Side-chain swaps in a nanobody designed against a DUF4431 protein

The target is a DUF4431 domain-containing protein from Morganella morganii.

Target sequence: MTLTGTLKRVVFPGPPNYESVEEGDEPEPYWVLFTKAPLTCIKDSPDWGSNDQFQLIVRGDFYSKNQHYLNQQVSVTGEMFYAETGHHHTPVLIDVTAIKGVKVISPSDNH

Starting nanobody, numbered sequentially along its chain: DVQLVESGGGLVQPGGSLRLSCAASESISPNVLMAWYRQGPGEQRELVAVILILDSTLYADSVKGRFTISRDNAKNMVYLLMSNLRPEDTAVYYCNRINKGPWGQGTQVTVSS

Backbone model:
């Protein structure tokens, strides 16, 4: 599944209460894809088909390699799944396999 | 540990309006997803509305255009404004963080003539 949107870093409250970093909960920074249009292609879940926010599940050095995509329009490819744990902070997440930039119209002179 | 208390339910005629309130005992981050659920007689609890990051909203198809979720983080409140109510909206309404237990007692909404 490929999603297009703006990629942002969001700090969520984590353990023990998942309520507020200011009140002492652990900060959990994750990257979230914000889509302009709600996604309607998630099978067997009409309640989540209009979701426009997807927490990324990533591996290895993904964050360090891809910092330049923050606050940019990107295309993210991966497998979508529903939130299962307290560390899943959006209703639907994407387990990322690929990311690429979405090109702005190039300044073209002769090309 | 945050406590969530629902209120504002009652008996209302079809076409009427109600505003439900969800009071949190302490501050909840605006990055936490909050939701209203409902459970009718003999039915499973169903998601009704979600307020997401940056106050984006998501509604069940059955209530879209009639219900509005909102929150006031300064007051630790989440609201559900229900308009044009129908008998099918009769249920106990619960607020919660997404995928978190335990559930509160809820607030009963009854729509009948």
């Amino acid at each position: 599944m490929t999603l297009t949107g703006t990629l942002k870093r969001v700090v969520f409250p984590g353990p023990p209460n998942y309520e507020s970093v200011e009140e002492g909960d652990e900060p959990e920074p994750y990257w979230v894809l914000f889509t302009k249009a709600p996604l309607t292609c998630i099978k067997d879940s009409p309640d989540w088909g209009s979701n426009d926010q997807f927490q990324l599940i990533v591996r290895g050095d993904f964050y360090s390699k891809n910092q330049h995509y923050l606050n940019q329009q990107v295309s993210v490819t991966g497998e979508m799944f529903y939130a299962e744990t307290g560390h899943h902070h959006t209703p639907v997440l994407i387990d990322v396999t690929a990311i690429k930039g979405v090109k702005v119209i190039s300044p073209s002179d002769n090309h | 540990d945050v406590q969530l208390v629902e209120s504002g339910g009652g008996l209302v005629q079809p076409g009427g309006s109600l505003r439900l309130s969800c009071a949190a005992s302490e501050s909840i981050s605006p990055n936490v997803l909050m939701a209203w659920y409902r459970q009718g007689p003999g039915e499973q609890r169903e998601l009704v509305a979600v307020i997401l990051i940056l106050d984006s909203t998501l509604y069940a198809d059955s209530v879209k255009g009639r219900f509005t979720i909102s929150r006031d983080n300064a007051k630790n409140m989440v609201y559900l404004l229900m308009s044009n109510l129908r008998p099918e909206d009769t249920a106990v309404y619960y607020c919660n963080r997404i995928n978190k237990g335990p559930w509160g007692q809820g607030t009963q909404v009854t729509v009948s003539s």

Every structure and outcome here is a computed prediction, and no binding was measured.

Trial 1. The swaps are I28Y, I98F and K100N. In the starting binder, Ile28 of CDR1 grazes target Glu19, while Ile98 and Lys100 of CDR3 rest on target Trp48 and Tyr18, respectively. The combination improves predicted binding and becomes the parent sequence, the best design so far. Tyr28 packs against Glu19, Phe98 lies on target Ala83, His89, Thr90 and Pro91, and Asn100 finds no stable partner. Binder Asn99 gains a hydrogen bond to the backbone of target Thr85. The broad aromatic rings plausibly bury more surface, although the three effects cannot be separated here.

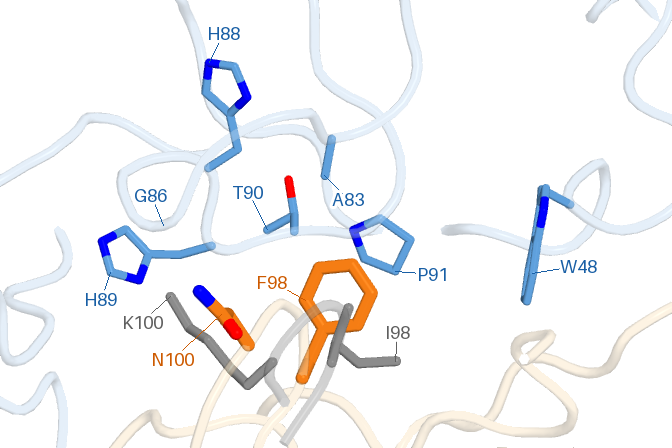
I98F and K100N near target Trp48, Ala83 and His88 to Pro91, with old side chains gray, new ones orange and target residues blue. Throughout, dashed lines are the polar contacts of just the one model drawn; the description keeps to bonds found in a majority of the models.

Trial 2. The swaps are Y28I, I53V and F98P. Binder Tyr28 and Phe98 make the contacts just described, and Ile53 of CDR2 packs against target Val10, Phe12, Phe34 and Gln53, with a backbone hydrogen bond to the last. If we introduce all three, we see far looser predicted binding, and the parent sequence stays. The binder can no longer be placed with confidence. Each swap shrinks a contacting side chain, and proline also constrains the backbone, so any of them could be responsible.

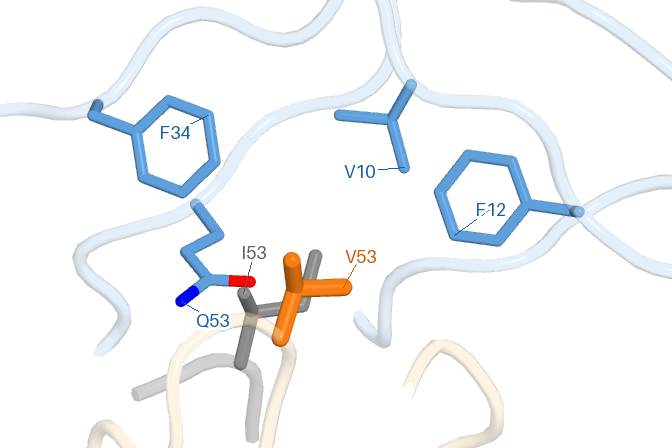
I53V beside target Val10, Phe12, Phe34 and Gln53.

Trial 3. The swaps are L33V in CDR1 and Y59L in CDR2. Binder Leu33 brushes target Phe12, His89, Thr90 and Pro91, and Tyr59 brushes target Asp47 and Trp48. The result is probably a worse binder, and it is set aside. Val33 reaches only His89, Leu59 keeps the same faint contacts, and binder Asn99 loses its hydrogen bond to the backbone of target His88. The original side chains may support the neighbouring loops more than their light contacts suggest.

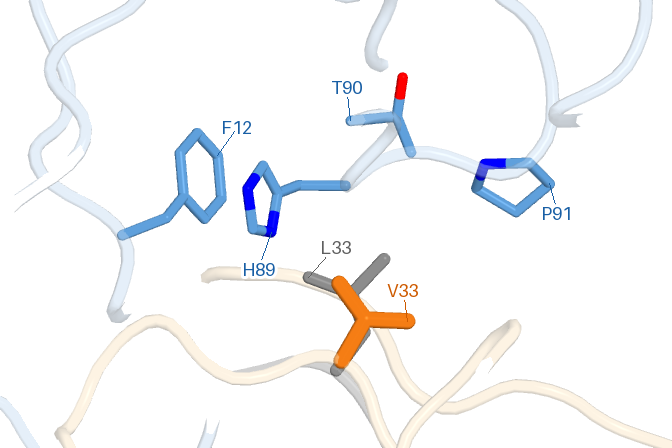
L33V beside target Phe12, His89, Thr90 and Pro91.

Trial 4. The swap is N100K, at a CDR3 position where asparagine has no lasting contact with the target. Introduce it and what you get is an improvement in predicted binding, and a new parent sequence. Lys100 packs against target Tyr18 and Gly86 and hydrogen-bonds to the Gly86 backbone. Its long chain and terminal amine probably reach partners that asparagine cannot. This suggests that the gain in trial 1 comes from one or both aromatic swaps.

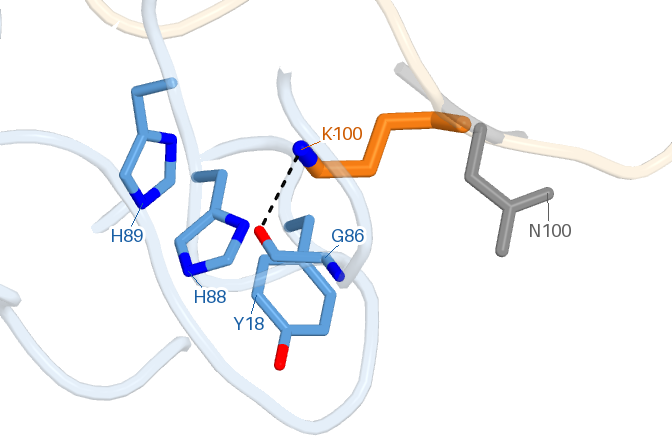
N100K beside target Tyr18, Gly86, His88 and His89.

Trial 5. The swap is S29G in CDR1. Binder Ser29 packs on target Pro13, hydrogen-bonds to the backbone of target Val21, and forms a backbone-to-backbone hydrogen bond with target Glu19. S29G is expected to leave binding about as it is, so the parent sequence stands. Gly29 gives up Pro13 and Val21 but keeps the Glu19 bond, which suggests that the main chain does the useful work here.

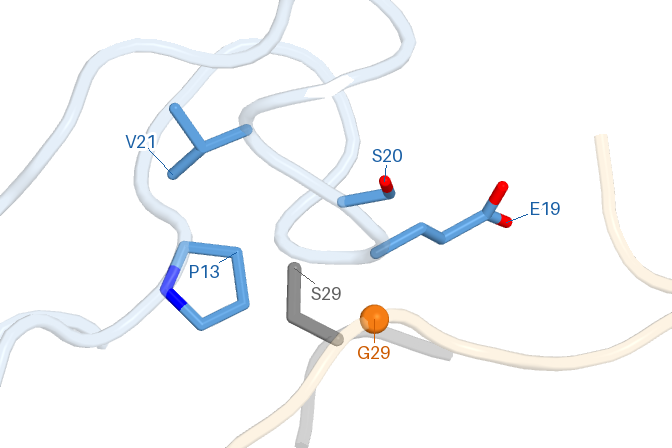
S29G beside target Pro13, Glu19, Ser20 and Val21.

Trial 6. The swaps are S29N, L52F and I53L. Binder Ser29 touches target Pro13, Glu19 and Val21. In CDR2, Leu52 rests on target Gln53, and Ile53 meets target Val10, Phe12, Phe34 and Gln53. With these swaps, the modelled association seems to deteriorate sharply, and none is kept. No reliable pose emerges, so contacts cannot explain the loss. Crowding by the ring at position 52 is one possibility among several.

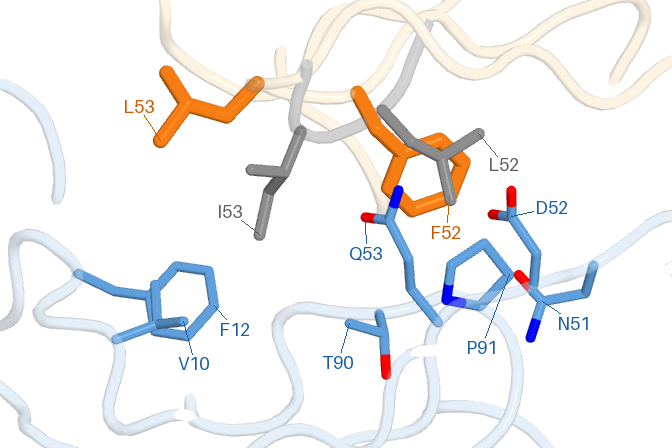
L52F and I53L, laid onto the parent's pose, near target Val10, Phe12, Asn51 to Gln53, Thr90 and Pro91.

Trial 7. The swaps are Y28T, L52Y and K100M. Binder Tyr28 packs on target Glu19, Leu52 on target Gln53, and Lys100 on target Tyr18 and Gly86. The set greatly weakens predicted binding and is dropped. Tyr52 adds a hydrogen bond to target Asn51 and packing on target Pro91. However, Thr28 only skims Glu19, and Met100, lacking an amine, keeps Tyr18 but loses Gly86. Binder Ser29 and Arg97 also lose hydrogen bonds to the target backbone. These losses may outweigh the additions, or the ring at 52 may itself fit poorly.

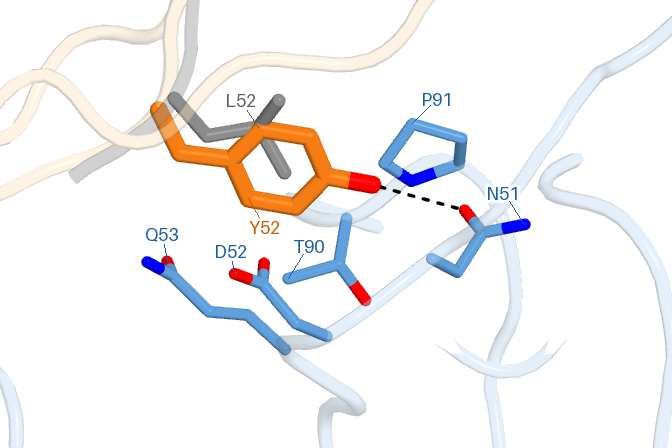
L52Y beside target Asn51, Asp52, Gln53, Thr90 and Pro91.

Trial 8. The swap is S29D, replacing the binder serine that touches target Pro13, Glu19 and Val21. If we introduce it, the model shows roughly steady binding, and the parent sequence is unchanged. Asp29 keeps the Pro13 packing and the backbone bond to Glu19 but loses the bond to Val21. That hydrogen bond again looks dispensable, and a negative charge seems tolerated even near Glu19.

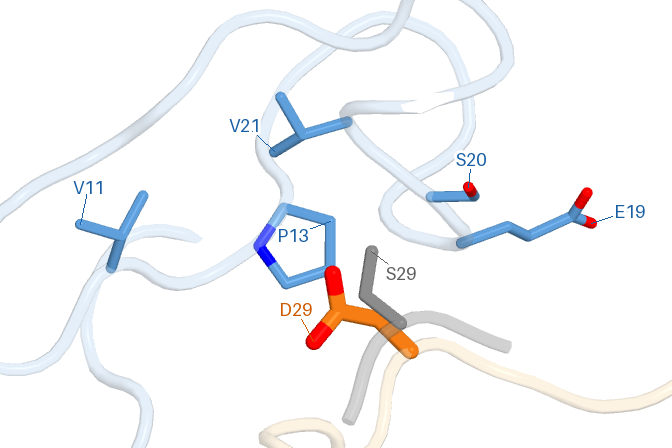
S29D beside target Val11, Pro13, Glu19, Ser20 and Val21.

Trial 9. The swaps are S29G and I53L. Binder Ser29 lies by target Pro13, Glu19 and Val21, and Ile53 on target Val10, Phe12, Phe34 and Gln53. The pair probably makes a better binder, and both swaps enter the parent sequence. Gly29 keeps the Glu19 backbone bond, and Leu53 keeps all of isoleucine's partners. Its binder neighbours gain packing, Leu52 on target Pro91 and Leu54 on target Phe34. Since S29G alone is about neutral, I53L is the likelier source of the gain. Leucine branches farther from the backbone and may seat CDR2 better on this hydrophobic strand surface.

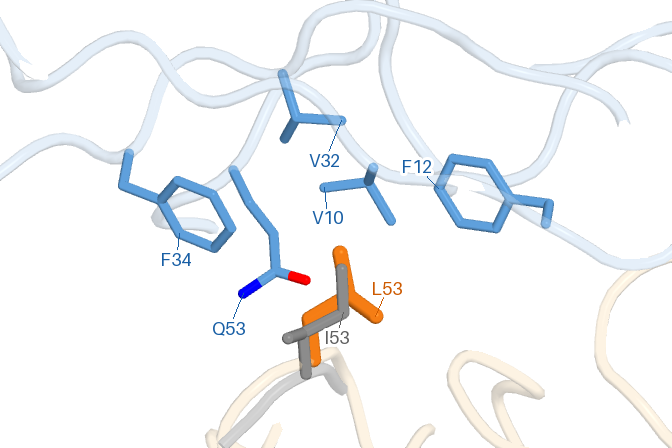
I53L beside target Val10, Phe12, Val32, Phe34 and Gln53.

Trial 10. The swaps are G29A and V32I, both in CDR1. Binder Gly29 makes the backbone bond to target Glu19, and binder Val32 packs on target Pro13. Introduce them and the prediction is a decline in binding, so neither is carried forward. Ala29 packs on target Ser20 but loses the backbone bond, Ile32 touches both Pro13 and Glu19, and binder Arg97 gains a salt bridge with Glu19. The added bulk of either swap may push the two backbones apart.

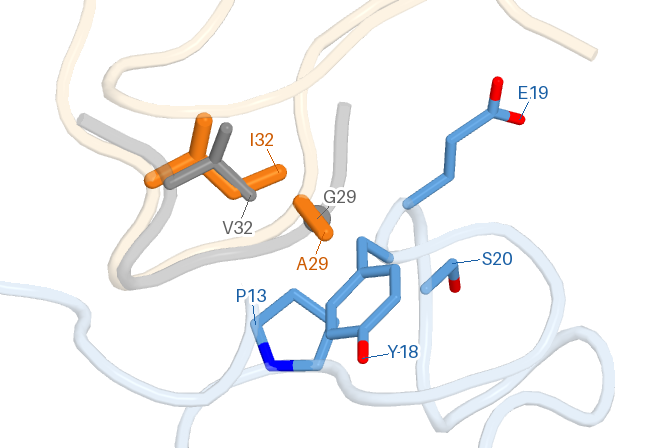
V32I and G29A beside target Pro13, Tyr18, Glu19 and Ser20.

Trial 11. The swaps are L52F and L53W. Binder Leu52 packs on target Gln53 and Pro91, and Leu53 on target Val10, Phe12, Phe34 and Gln53. Together they are expected to weaken binding greatly, and the parent sequence stays. The pose shifts: Phe52 moves onto the target's Ala83 and His89 to Pro91 patch, while Trp53 leaves Gln53 and reaches His89. Binder Asn31, Val32 and Leu47 lose their packing on target Val10, Pro13 and Trp48, respectively. The rings seem too large, together at least, for the original arrangement.

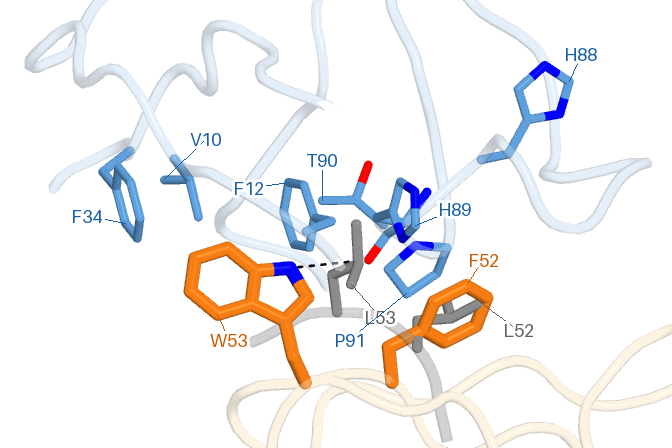
L53W and L52F, with the old binder laid onto the new pose, near target Val10, Phe12, Phe34 and His88 to Pro91.

Trial 12. The swap is F98Q, replacing the CDR3 ring that covers target Ala83, His89, Thr90 and Pro91. With it, the predicted association seems to deteriorate severely, and Phe98 is retained. Gln98 still touches Thr90 and Pro91 and hydrogen-bonds to the backbones of target His88 and Thr90, but its packing on Ala83 and His89 is gone. Binder Asn99 and Lys100 lose their bonds to the backbones of target Thr85, His88 and Gly86. The ring probably both covers this patch and positions the rest of CDR3, and a new salt bridge from binder Arg97 to target Glu19 does not compensate.

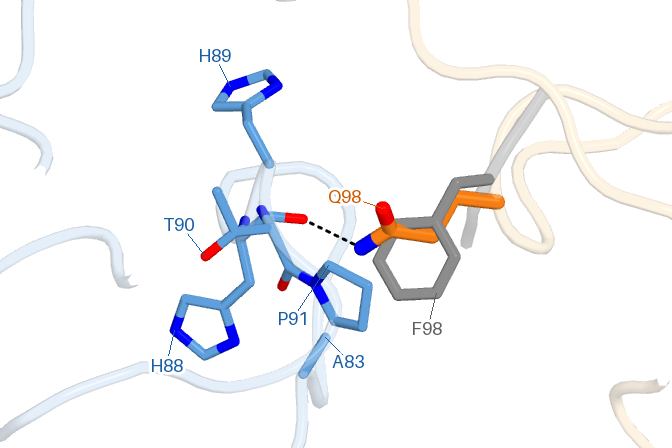
F98Q beside target Ala83 and His88 to Pro91.

Trial 13. The swap is L58M in CDR2, where leucine packs on target Trp48, Ser50, Asn51 and Pro91. L58M has little effect on predicted binding and is not adopted. Met58 keeps Asn51 and Pro91 and exchanges the other two for target Asp47. A flexible nonpolar chain of similar size apparently serves this loop surface about equally well.

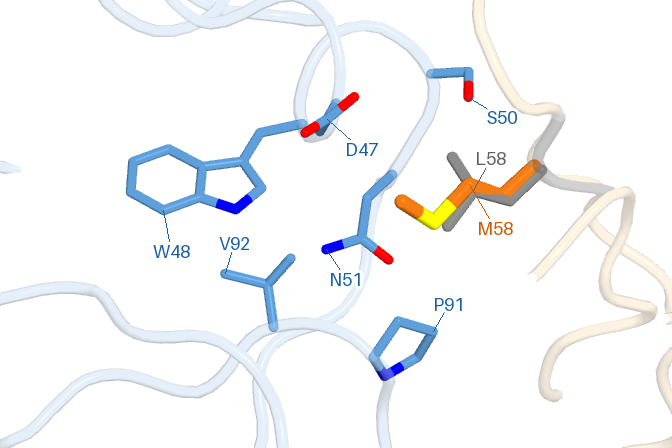
L58M beside target Asp47, Trp48, Ser50, Asn51, Pro91 and Val92.

Trial 14. The swap is L54F in CDR2, where leucine touches target Phe34. If we introduce it, predicted binding holds about steady, and the parent sequence keeps leucine. Phe54 also packs only on Phe34, so the extra ring surface probably remains exposed to solvent.

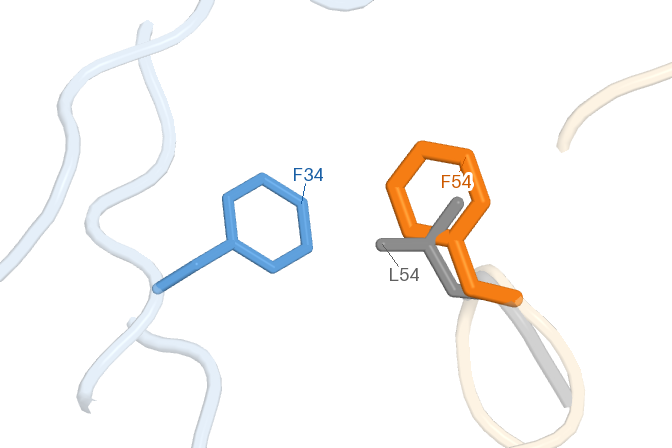
L54F beside target Phe34.

Trial 15. The swap is G29I, at the CDR1 residue whose backbone bonds to target Glu19. This is probably a much worse binder, and glycine stays. Ile29 packs against Glu19, but the backbone bond disappears, as does the packing of binder Tyr28 on Glu19 and of binder Leu53 on target Gln53. Because serine and aspartate are tolerated here, the likely problem is a bulky side chain that branches next to the backbone.

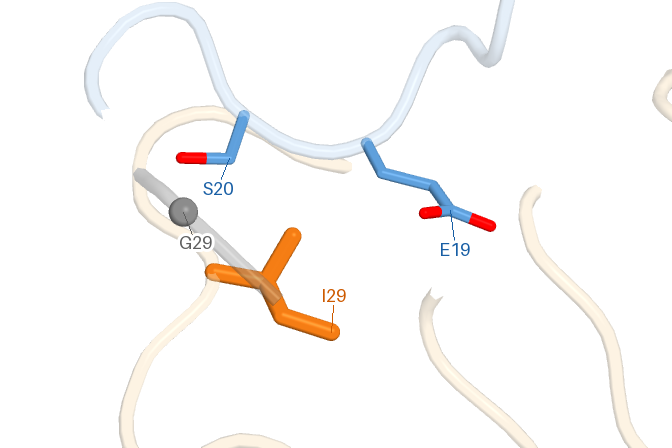
G29I beside target Glu19 and Ser20.

Trial 16. The swap is L53V, replacing the CDR2 leucine on target Val10, Phe12, Phe34 and Gln53. Introduce it and what you get is a decline in predicted binding, so leucine remains. Val53 keeps Phe12, Phe34 and the backbone bond to Gln53 but no longer packs on Val10 or Gln53, and binder Leu54 loses Phe34. Valine appears too short to span this surface.

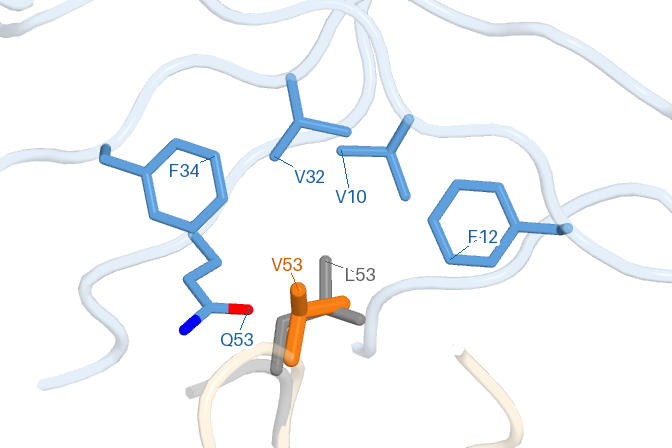
L53V beside target Val10, Phe12, Val32, Phe34 and Gln53.

The best design overall is that of trial 9, which differs from the start by I28Y, S29G, I53L and I98F. It is predicted to bind far better than the starting nanobody, with a confidently modelled interface.

Final sequence: DVQLVESGGGLVQPGGSLRLSCAASESYGPNVLMAWYRQGPGEQRELVAVILLLDSTLYADSVKGRFTISRDNAKNMVYLLMSNLRPEDTAVYYCNRFNKGPWGQGTQVTVSS

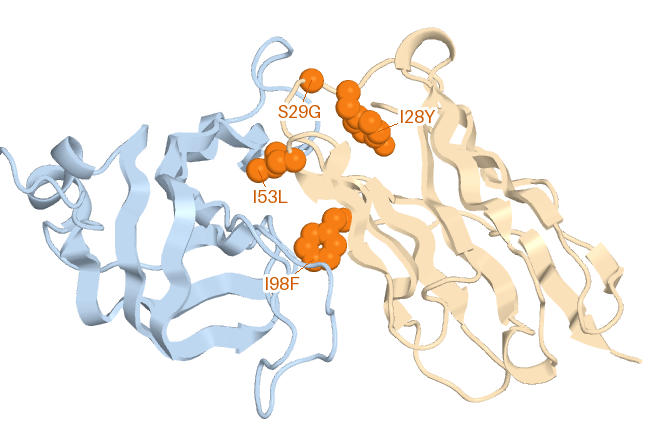
The whole final complex, with the target pale blue, the binder pale orange and the side chains that differ from the start as orange spheres.

The predictions favor a binder that covers two patches of this target with well-sized nonpolar side chains. One is phenylalanine at binder position 98, over target Ala83 and His89 to Pro91, followed by Asn99 and Lys100 to hydrogen-bond with that loop's backbone. The other is leucine at binder position 53, over target Val10, Phe12, Phe34 and Gln53. At target Glu19, they favor a binder residue 29 that preserves the backbone hydrogen bond, as glycine, serine and aspartate do. Tyrosine at 28 accompanies the best designs, though it is never tested alone. Binder positions 54 and 58 tolerate the nonpolar alternatives tried.

The predictions disfavor glutamine at binder position 98, asparagine at 100, valine at 53 and isoleucine at 29. Aromatic rings at 52, tryptophan at 53, added bulk at 32 and smaller side chains at 33 and 59 also warrant caution, although each appears only alongside other swaps.